# Refining a minibinder against a bacterial peptidase A2 domain

The starting design is a 63-residue minibinder that lays its first strand alongside a strand of its target, a bacterial peptidase A2 domain-containing protein. Every structure and every effect on binding described here comes from computation rather than experiment.

Target sequence: MPILHVHYDGEGKTPEGKIVKIPPGITLTQHGPVVQVIIGLSQTFSDQLLQQGNALPTPVSGNALIDTGASATCIDDEVAQRIGLPAIDVVSIASASHAVTQQNVYPVQMEIVGSPIRVNVPRAIGANLQVQGIIALIGRDYLQHCTLHYNGIAGSITLSI

Starting binder sequence: MRVYFYDLDNIDDAYKLAMELLDEVEEYGDEGAADQALKLLKDGDMTPEQKRRVRRRLRRLLA

Modelled complex:
């Protein structure tokens, strides 16, 4: 059973230049349970390209948020376009406070940095995530297969897959 | 952030994770991490010596 355990520590500087530790609970609260990921083409599409003698697209790295509030795993549209991911579908997405929008669907694989964990998302939903400083959301479509422990006291998470 | 990976099918990984969780209890007093360590002690694949070490440390931290 694969287990990812993450501590959210950090450092800051005072105006006098002194280095101080940021409490992990503050870091986790401010940024949420992010993990560094490398995003590329899904395994199925990658296998097809390799069988055709084609090069794989260059992956992009950044932060993904583990998000119990997201029903579906998402990728930032600009990141998907930068990788060169094919838009394999368009779906209608409604929110409680907004009109229905049309969103691209991309075949995605995410590697969680510091682990051998690969999140294969054949139908990741395109979204605008740039303002949040993240490139993806890992949603309940993935998390339904996991146990997630969120420790706001210690500023850590444990993800059992 | 510091990222740790364990696989409970690997020898010693249940013990290593339990000890990391007990380090967390020692530093932050987190009862949730102590409960996670107790679950690993019950259900995890540990040697009798590893179980004794986890139990001993857990008793000391919760005393």
């Amino acid at each position: 059973m694969p287990i990812l355990h993450v501590h959210y520590d950090g450092e800051g500087k005072t105006p006098e230049g002194k280095i101080v530790k940021i409490p992990p609970g503050i870091t986790l609260t401010q940024h949420g349970p992010v993990v560094q990921v490398i995003i590329g083409l899904s395994q199925t599409f990658s296998d097809q390209l390799l069988q055709q003698g084609n090069a794989l697209p260059t992956p992009v790295s950044g932060n993904a948020l583990i998000d119990t509030g997201a029903s579906a795993t998402c990728i930032d549209d600009e990141v998907a376009q930068r990788i060169g991911l094919p838009a394999i579908d368009v779906v209608s997405i409604a929110s409680a406070s907004h009109a229905v929008t049309q969103q691209n669907v991309y075949p995605v694989q995410m590697e969680i940095v510091g682990s051998p964990i690969r999140v294969n998302v054949p139908r990741a939903i395109g979204a605008n995530l740039q303002v949040q400083g993240i490139i993806a959301l890992i949603g309940r479509d993935y998390l339904q297969h996991c146990t997630l422990h969120y420790n706001g006291i210690a500023g850590s998470i444990t993800l059992s897959i | 952030m510091r990222v740790y990976f364990y696989d409970l099918d690997n020898i010693d990984d249940a013990y290593k994770l339990a000890m990391e969780l007990l380090d967390e209890v020692e530093e932050y007093g987190d009862e949730g991490a102590a409960d996670q360590a107790l679950k690993l002690l019950k259900d995890g694949d540990m040697t009798p010596e590893q179980k004794r070490r986890v139990r001993r440390r857990l008793r000391r931290l919760l005393a």

Binder R2, Y4, Y6 and L8 make backbone hydrogen bonds with target H7, H5, I3 and M1, respectively. Binder M1, V3 and F5 rest against largely nonpolar target surface beside this pairing. The binder's first helix crosses target I3, H5 and H7, while the following loop and second helix reach target N151, H149 and T158.

Each mutant is built on the running best, initially the starting design, and compared with it. Edits always refer to binder positions.

## 1. Y28Q+D30Y

Binder Y28, in the first helix, packs against target P24 and A154, and D30, in the next loop, hydrogen-bonds to target N151. Together, Y28Q+D30Y looks very harmful to predicted binding and is dropped.

Q28 touches only target A154, and Y30 lies against target N151 and I153 without the hydrogen bond. Binder E20 and E24 also lose their bonds to target H7, although R2 gains one. Removing one ring and adding another may unsettle the helix, but neither edit can be blamed alone.

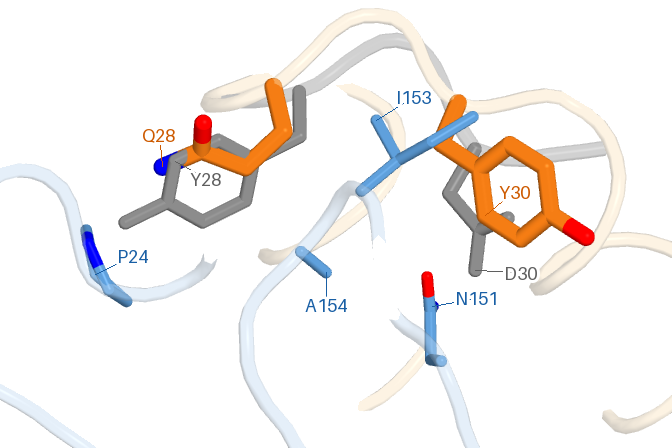
Y28Q+D30Y near target P24, N151, I153 and A154, with old side chains in gray, new ones in orange and target residues in blue. Only one of the repeated predictions is pictured each time, with dashes for its possible hydrogen bonds; the text goes by what most predictions agree on, which may be fewer bonds.

## 2. D7S+E24F

Binder D7, on the strand, hydrogen-bonds to the backbone of target M1. E24, in the first helix, bonds to target H5, H7 and S156. Against the running best, D7S+E24F sharply lowers predicted affinity and is discarded.

The mutant has no reliable modelled placement, so its contacts are unknown. Phenylalanine cannot supply glutamate's hydrogen bonds, and serine has less reach than aspartate; either could matter.

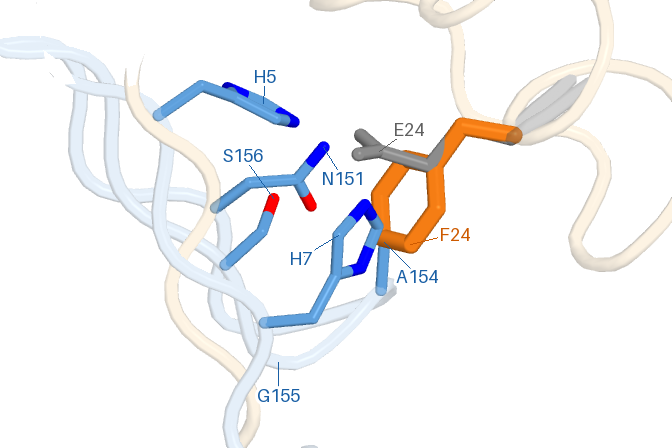
E24F, with the mutant laid onto the earlier design's pose, near target H5, H7, N151, A154 and S156.

## 3. Y4F

Binder Y4 pairs through its backbone with target H5 and packs against target H5 and H7. For Y4F, the computed verdict on binding is essentially unchanged, so tyrosine stays.

F4 preserves these contacts, and elsewhere binder E27 gains a salt bridge with target K21. The ring and backbone appear to do the work here, with little help from the hydroxyl.

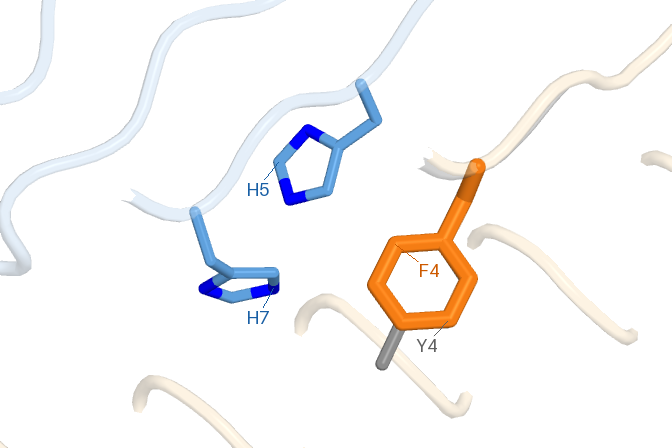
Y4F beside target H5 and H7.

## 4. E24M

This edit alone replaces binder E24, the hydrogen-bond partner of target H5, H7 and S156. The model estimates that E24M greatly diminishes binding, and it is not kept.

M24 merely packs against target H5. Binder Y28 picks up contact with target H7, including a hydrogen bond, while Y4 and E20 lose theirs. Methionine has similar reach to glutamate, which suggests that this polar patch needs the carboxylate and not just something to fill the space.

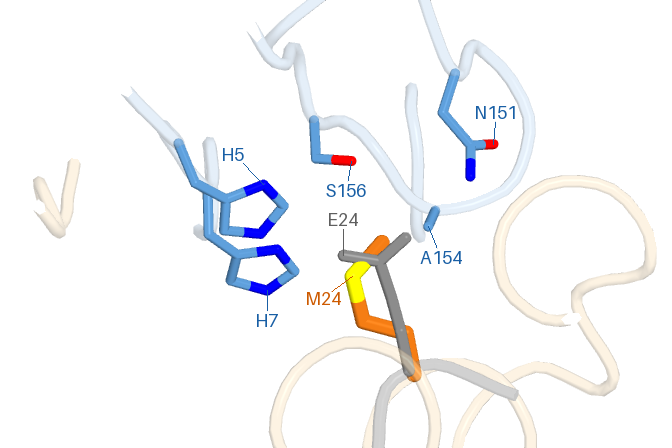
E24M among target H5, H7, N151, A154 and S156.

## 5. F5L+L21Y

Binder F5 sits on the strand against target P2, S115, P116 and I117, while L21, in the first helix, only grazes target H5. Bearing F5L+L21Y, the binder is predicted to bind far less strongly, and both edits are dropped.

No dependable docked structure emerges. Leucine may cover the proline-rich patch less well than a flat ring, or tyrosine may crowd the space between helix and strand. This mutant cannot separate those possibilities.

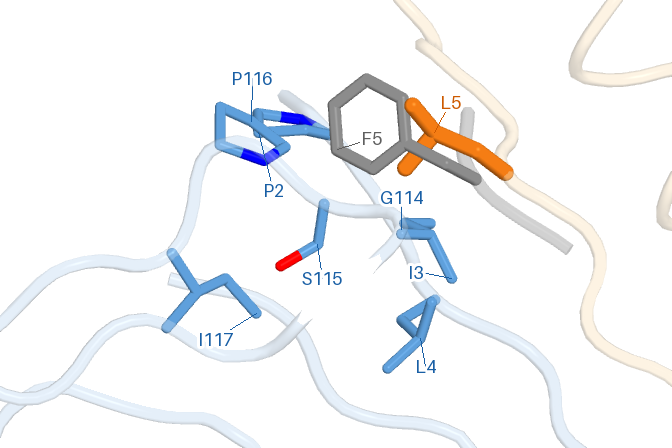
F5L near target P2, I3 and the stretch from G114 to I117.

## 6. V3T

Binder V3, on the strand, packs against target L4, V6 and G114. The predicted outcome of V3T for target engagement is no real change, and valine remains.

T3 retains only the contact with target L4. Binder M1 gains contact with target Q36, and Y4 stops packing on target H5. Threonine shares valine's branched shape and suits strands, which may explain why its added polarity is tolerated.

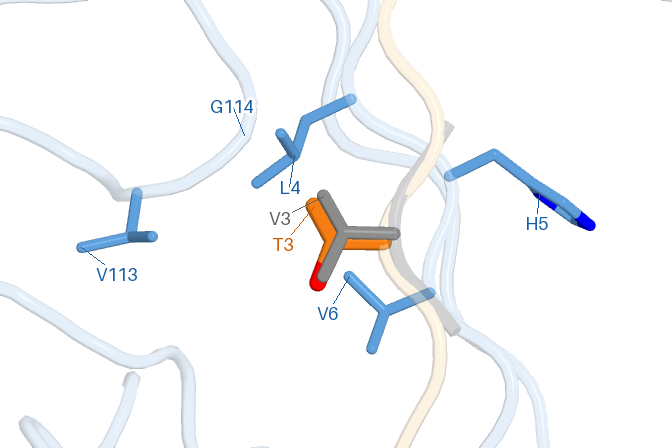
V3T beside target L4, H5, V6, V113 and G114.

## 7. E24N

Here asparagine replaces binder E24, which links target H5, H7 and S156. E24N appears to hurt predicted binding badly and is set aside.

N24 touches target A154 but makes none of glutamate's hydrogen bonds, and binder Y4 and E20 again lose contact with target H7. Polarity alone seems insufficient: asparagine is shorter and uncharged. Taken with methionine, it suggests a need for an acidic group at the right reach.

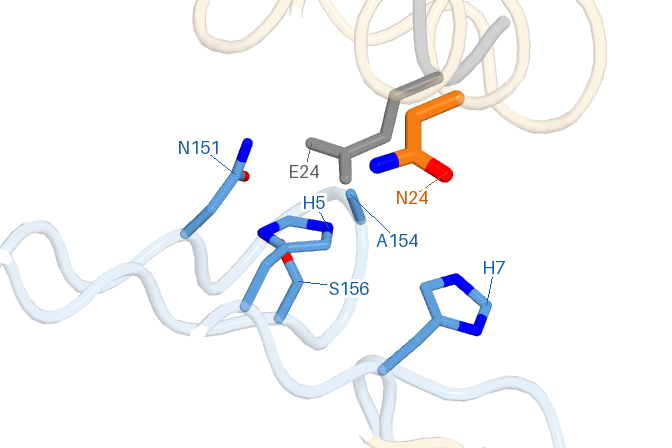
E24N among target H5, H7, N151, A154 and S156.

## 8. Q36I

Binder Q36, in the second helix, hydrogen-bonds to target H149 and T158 and also packs on that histidine. Relative to the running best, Q36I cuts predicted affinity steeply, so glutamine is retained.

I36 still touches target H149, but its hydrocarbon side chain cannot hydrogen-bond. Some packing by binder M1, V3 and Y4 disappears too. The amide of glutamine probably helps hold the second helix in place on the target.

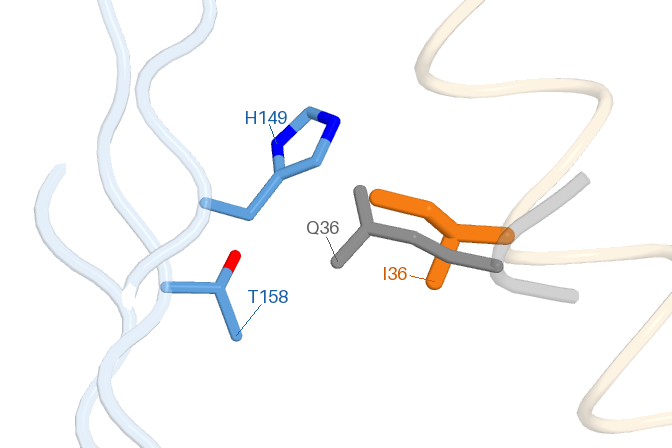
Q36I beside target H149 and T158.

## 9. D30E

Binder D30 hydrogen-bonds to target N151 from the loop between the helices. With D30E, computed binding comes out about level with the running best, and the edit is not adopted.

E30 keeps the bond and adds packing against target N151 and I153. The loop seems able to accommodate a longer acid, but extra contact does not automatically improve a design.

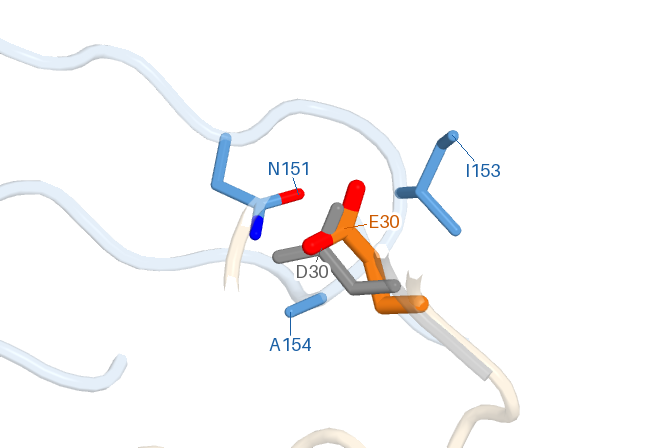
D30E near target N151, I153 and A154.

## 10. F5D

This edit puts an acid in place of binder F5, whose ring covers target P2, S115, P116 and I117. The model estimates a severe loss of binding for F5D, which is discarded.

The complex cannot be modelled with confidence. Aspartate removes the ring and brings charge to a mostly nonpolar patch, where shedding water would be costly. With the earlier leucine mutant, this is consistent with a need for a large hydrophobic side chain.

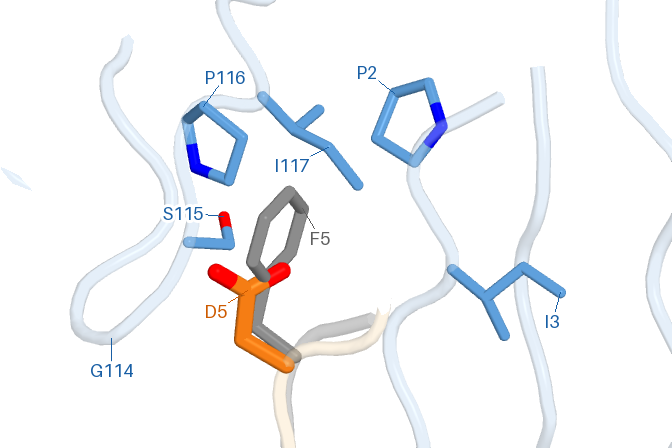
F5D near target P2, I3 and the stretch from G114 to I117.

## 11. M1F+E20L

Binder M1 nestles against target V6, Y8, V34 and V35, and E20, in the first helix, hydrogen-bonds to target H7. Carrying M1F+E20L, the binder is expected to hold the target much more weakly, so neither edit goes forward.

F1 touches the same residues as methionine, while L20 packs on target H5 instead of bonding to H7. Binder E24 loses its bond to target H7 too, though R2 gains one. Disruption around that histidine is a plausible cause, but a poor fit of the rigid F1 ring cannot be excluded.

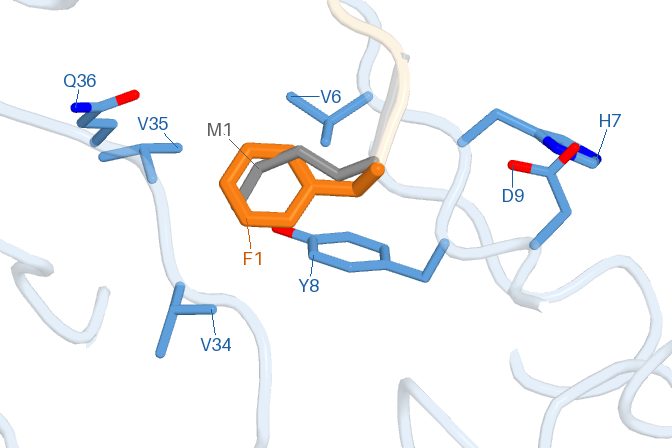
M1F near target V6, Y8, V34, V35 and Q36.

## 12. D30S

Serine now replaces binder D30, the loop residue bonded to target N151. The predicted outcome of D30S for engagement is an improvement, and this mutant becomes the running best.

S30 makes a hydrogen bond to the same target N151, so the contacts do not explain the gain. Since aspartate and glutamate perform alike, one inference is that a small neutral group keeps the bond without the cost of partly burying a charge.

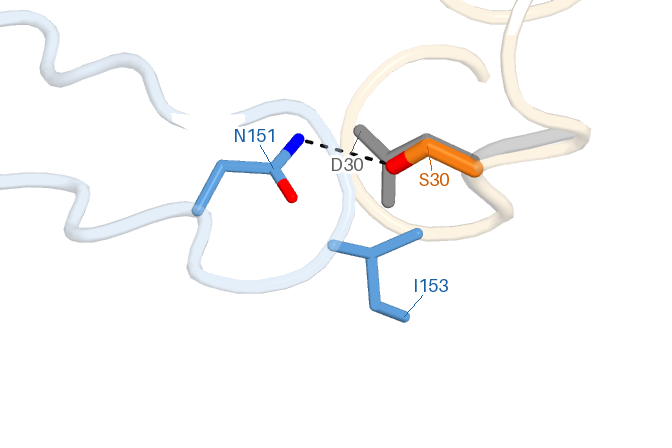
D30S beside target N151 and I153.

## 13. L17F+A33S

In the running best, binder L17 packs from the first helix against target I3 and H5, and A33, in the second helix, only brushes target N151. L17F+A33S seems to help predicted binding, and both edits join D30S in the running best.

F17 keeps leucine's contacts and extends to target T158, while S33 adds a hydrogen bond to target N151. Binder Y6 and S30 gain packing on target I3 and I153, respectively, and V3 loses target L4. Broader coverage by the ring and the new polar contact are both plausible contributors, but neither is tested alone.

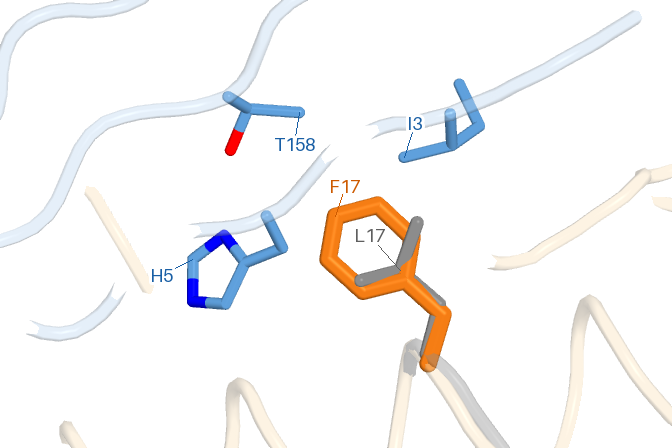
L17F against target I3, H5 and T158.

## 14. Y4F

Y4F returns on the updated binder, where Y4 still pairs with target H5 and packs on target H5 and H7. It leaves predicted affinity at about the level of the running best, and tyrosine is again kept.

F4 holds the backbone bond and packing with target H5, although contact with target H7 lapses. The hydroxyl appears dispensable in both backgrounds.

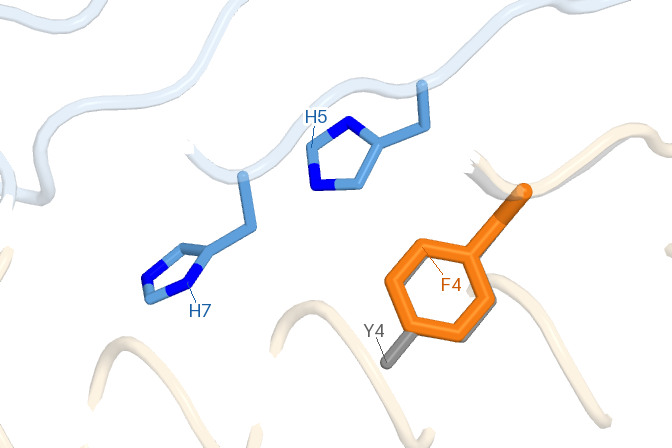
Y4F in the updated binder, beside target H5 and H7.

## 15. F17D+Q36K

Binder F17 covers target I3, H5 and T158, and Q36 hydrogen-bonds to target H149 and T158. The computed verdict on F17D+Q36K is greatly weakened binding, and the pair is dropped.

There is no trustworthy pose to inspect. Aspartate would put charge against nonpolar target I3, while lysine cannot accept hydrogen bonds as glutamine can. Either change might account for the loss.

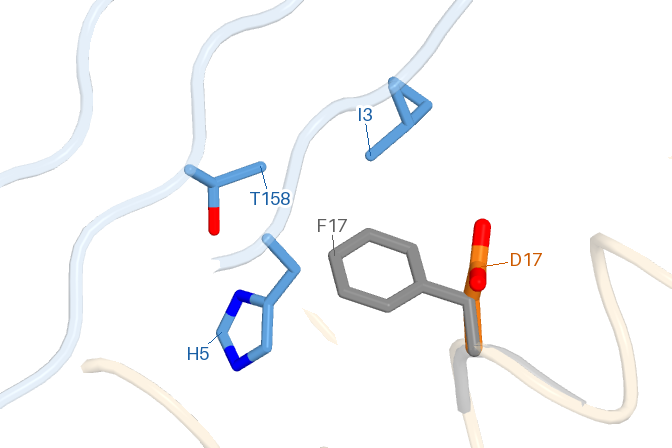
F17D, with the mutant laid onto the earlier design's pose, near target I3, H5 and T158.

## 16. E24R

In the running best, binder E24 hydrogen-bonds to target H5 and S156 and packs against target H7 and A154. The model estimates that E24R reduces binding drastically, so glutamate stays.

R24 only packs on target H7. Binder S30 loses contact with target I153, and Q36 loses its bond to target H149. Arginine is longer, positive and a hydrogen-bond donor, so, like the other replacements, it probably cannot stand in for the carboxylate.

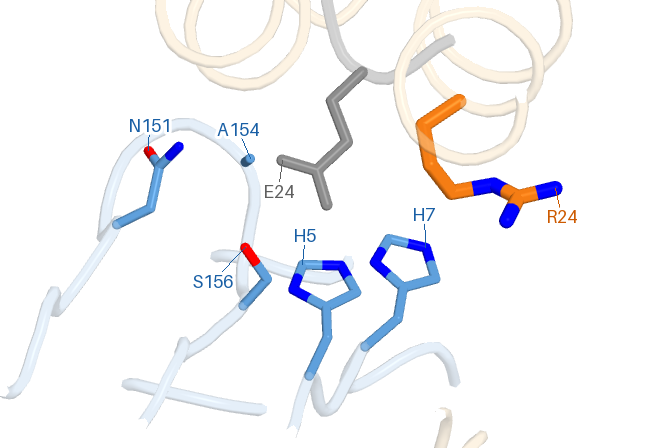
E24R among target H5, H7, N151, A154 and S156.

## The resulting design

The best design overall carries L17F+D30S+A33S. Its predicted binding is far better than that of the starting design, and its interface is modelled with confidence.

Final binder sequence: MRVYFYDLDNIDDAYKFAMELLDEVEEYGSEGSADQALKLLKDGDMTPEQKRRVRRRLRRLLA

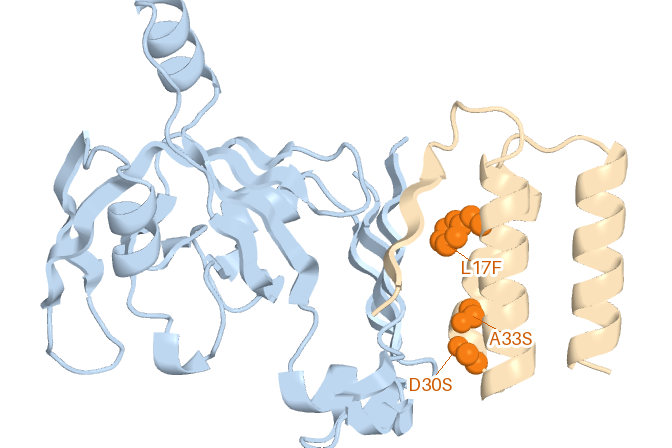
The whole final complex, with the target in pale blue, the binder in pale orange and the side chains that differ from the start as orange spheres.

## What this target wants from a binder

The predictions favor a binder strand paired with the target's N-terminal stretch, with a large nonpolar side chain, here F5, over target P2 and S115 to I117. Binder position 3 tolerates valine or threonine, and position 4 either tyrosine or phenylalanine.

From the helices, they favor glutamate at binder position 24, facing target H5 and S156, and glutamine at 36, facing target H149 and T158. Near target N151, serine at binder position 30 is preferred to either acid. Phenylalanine at 17 and serine at 33 are favored as a pair.

The clearest things to avoid, by these predictions, are an acid at binder position 5, a nonpolar, shorter or positive replacement for E24, and trading the amide of Q36 for a hydrocarbon. Binder M1, D7, E20, L21 and Y28 change only within paired edits that fare poorly, so keeping them is prudent, although their individual importance remains unresolved.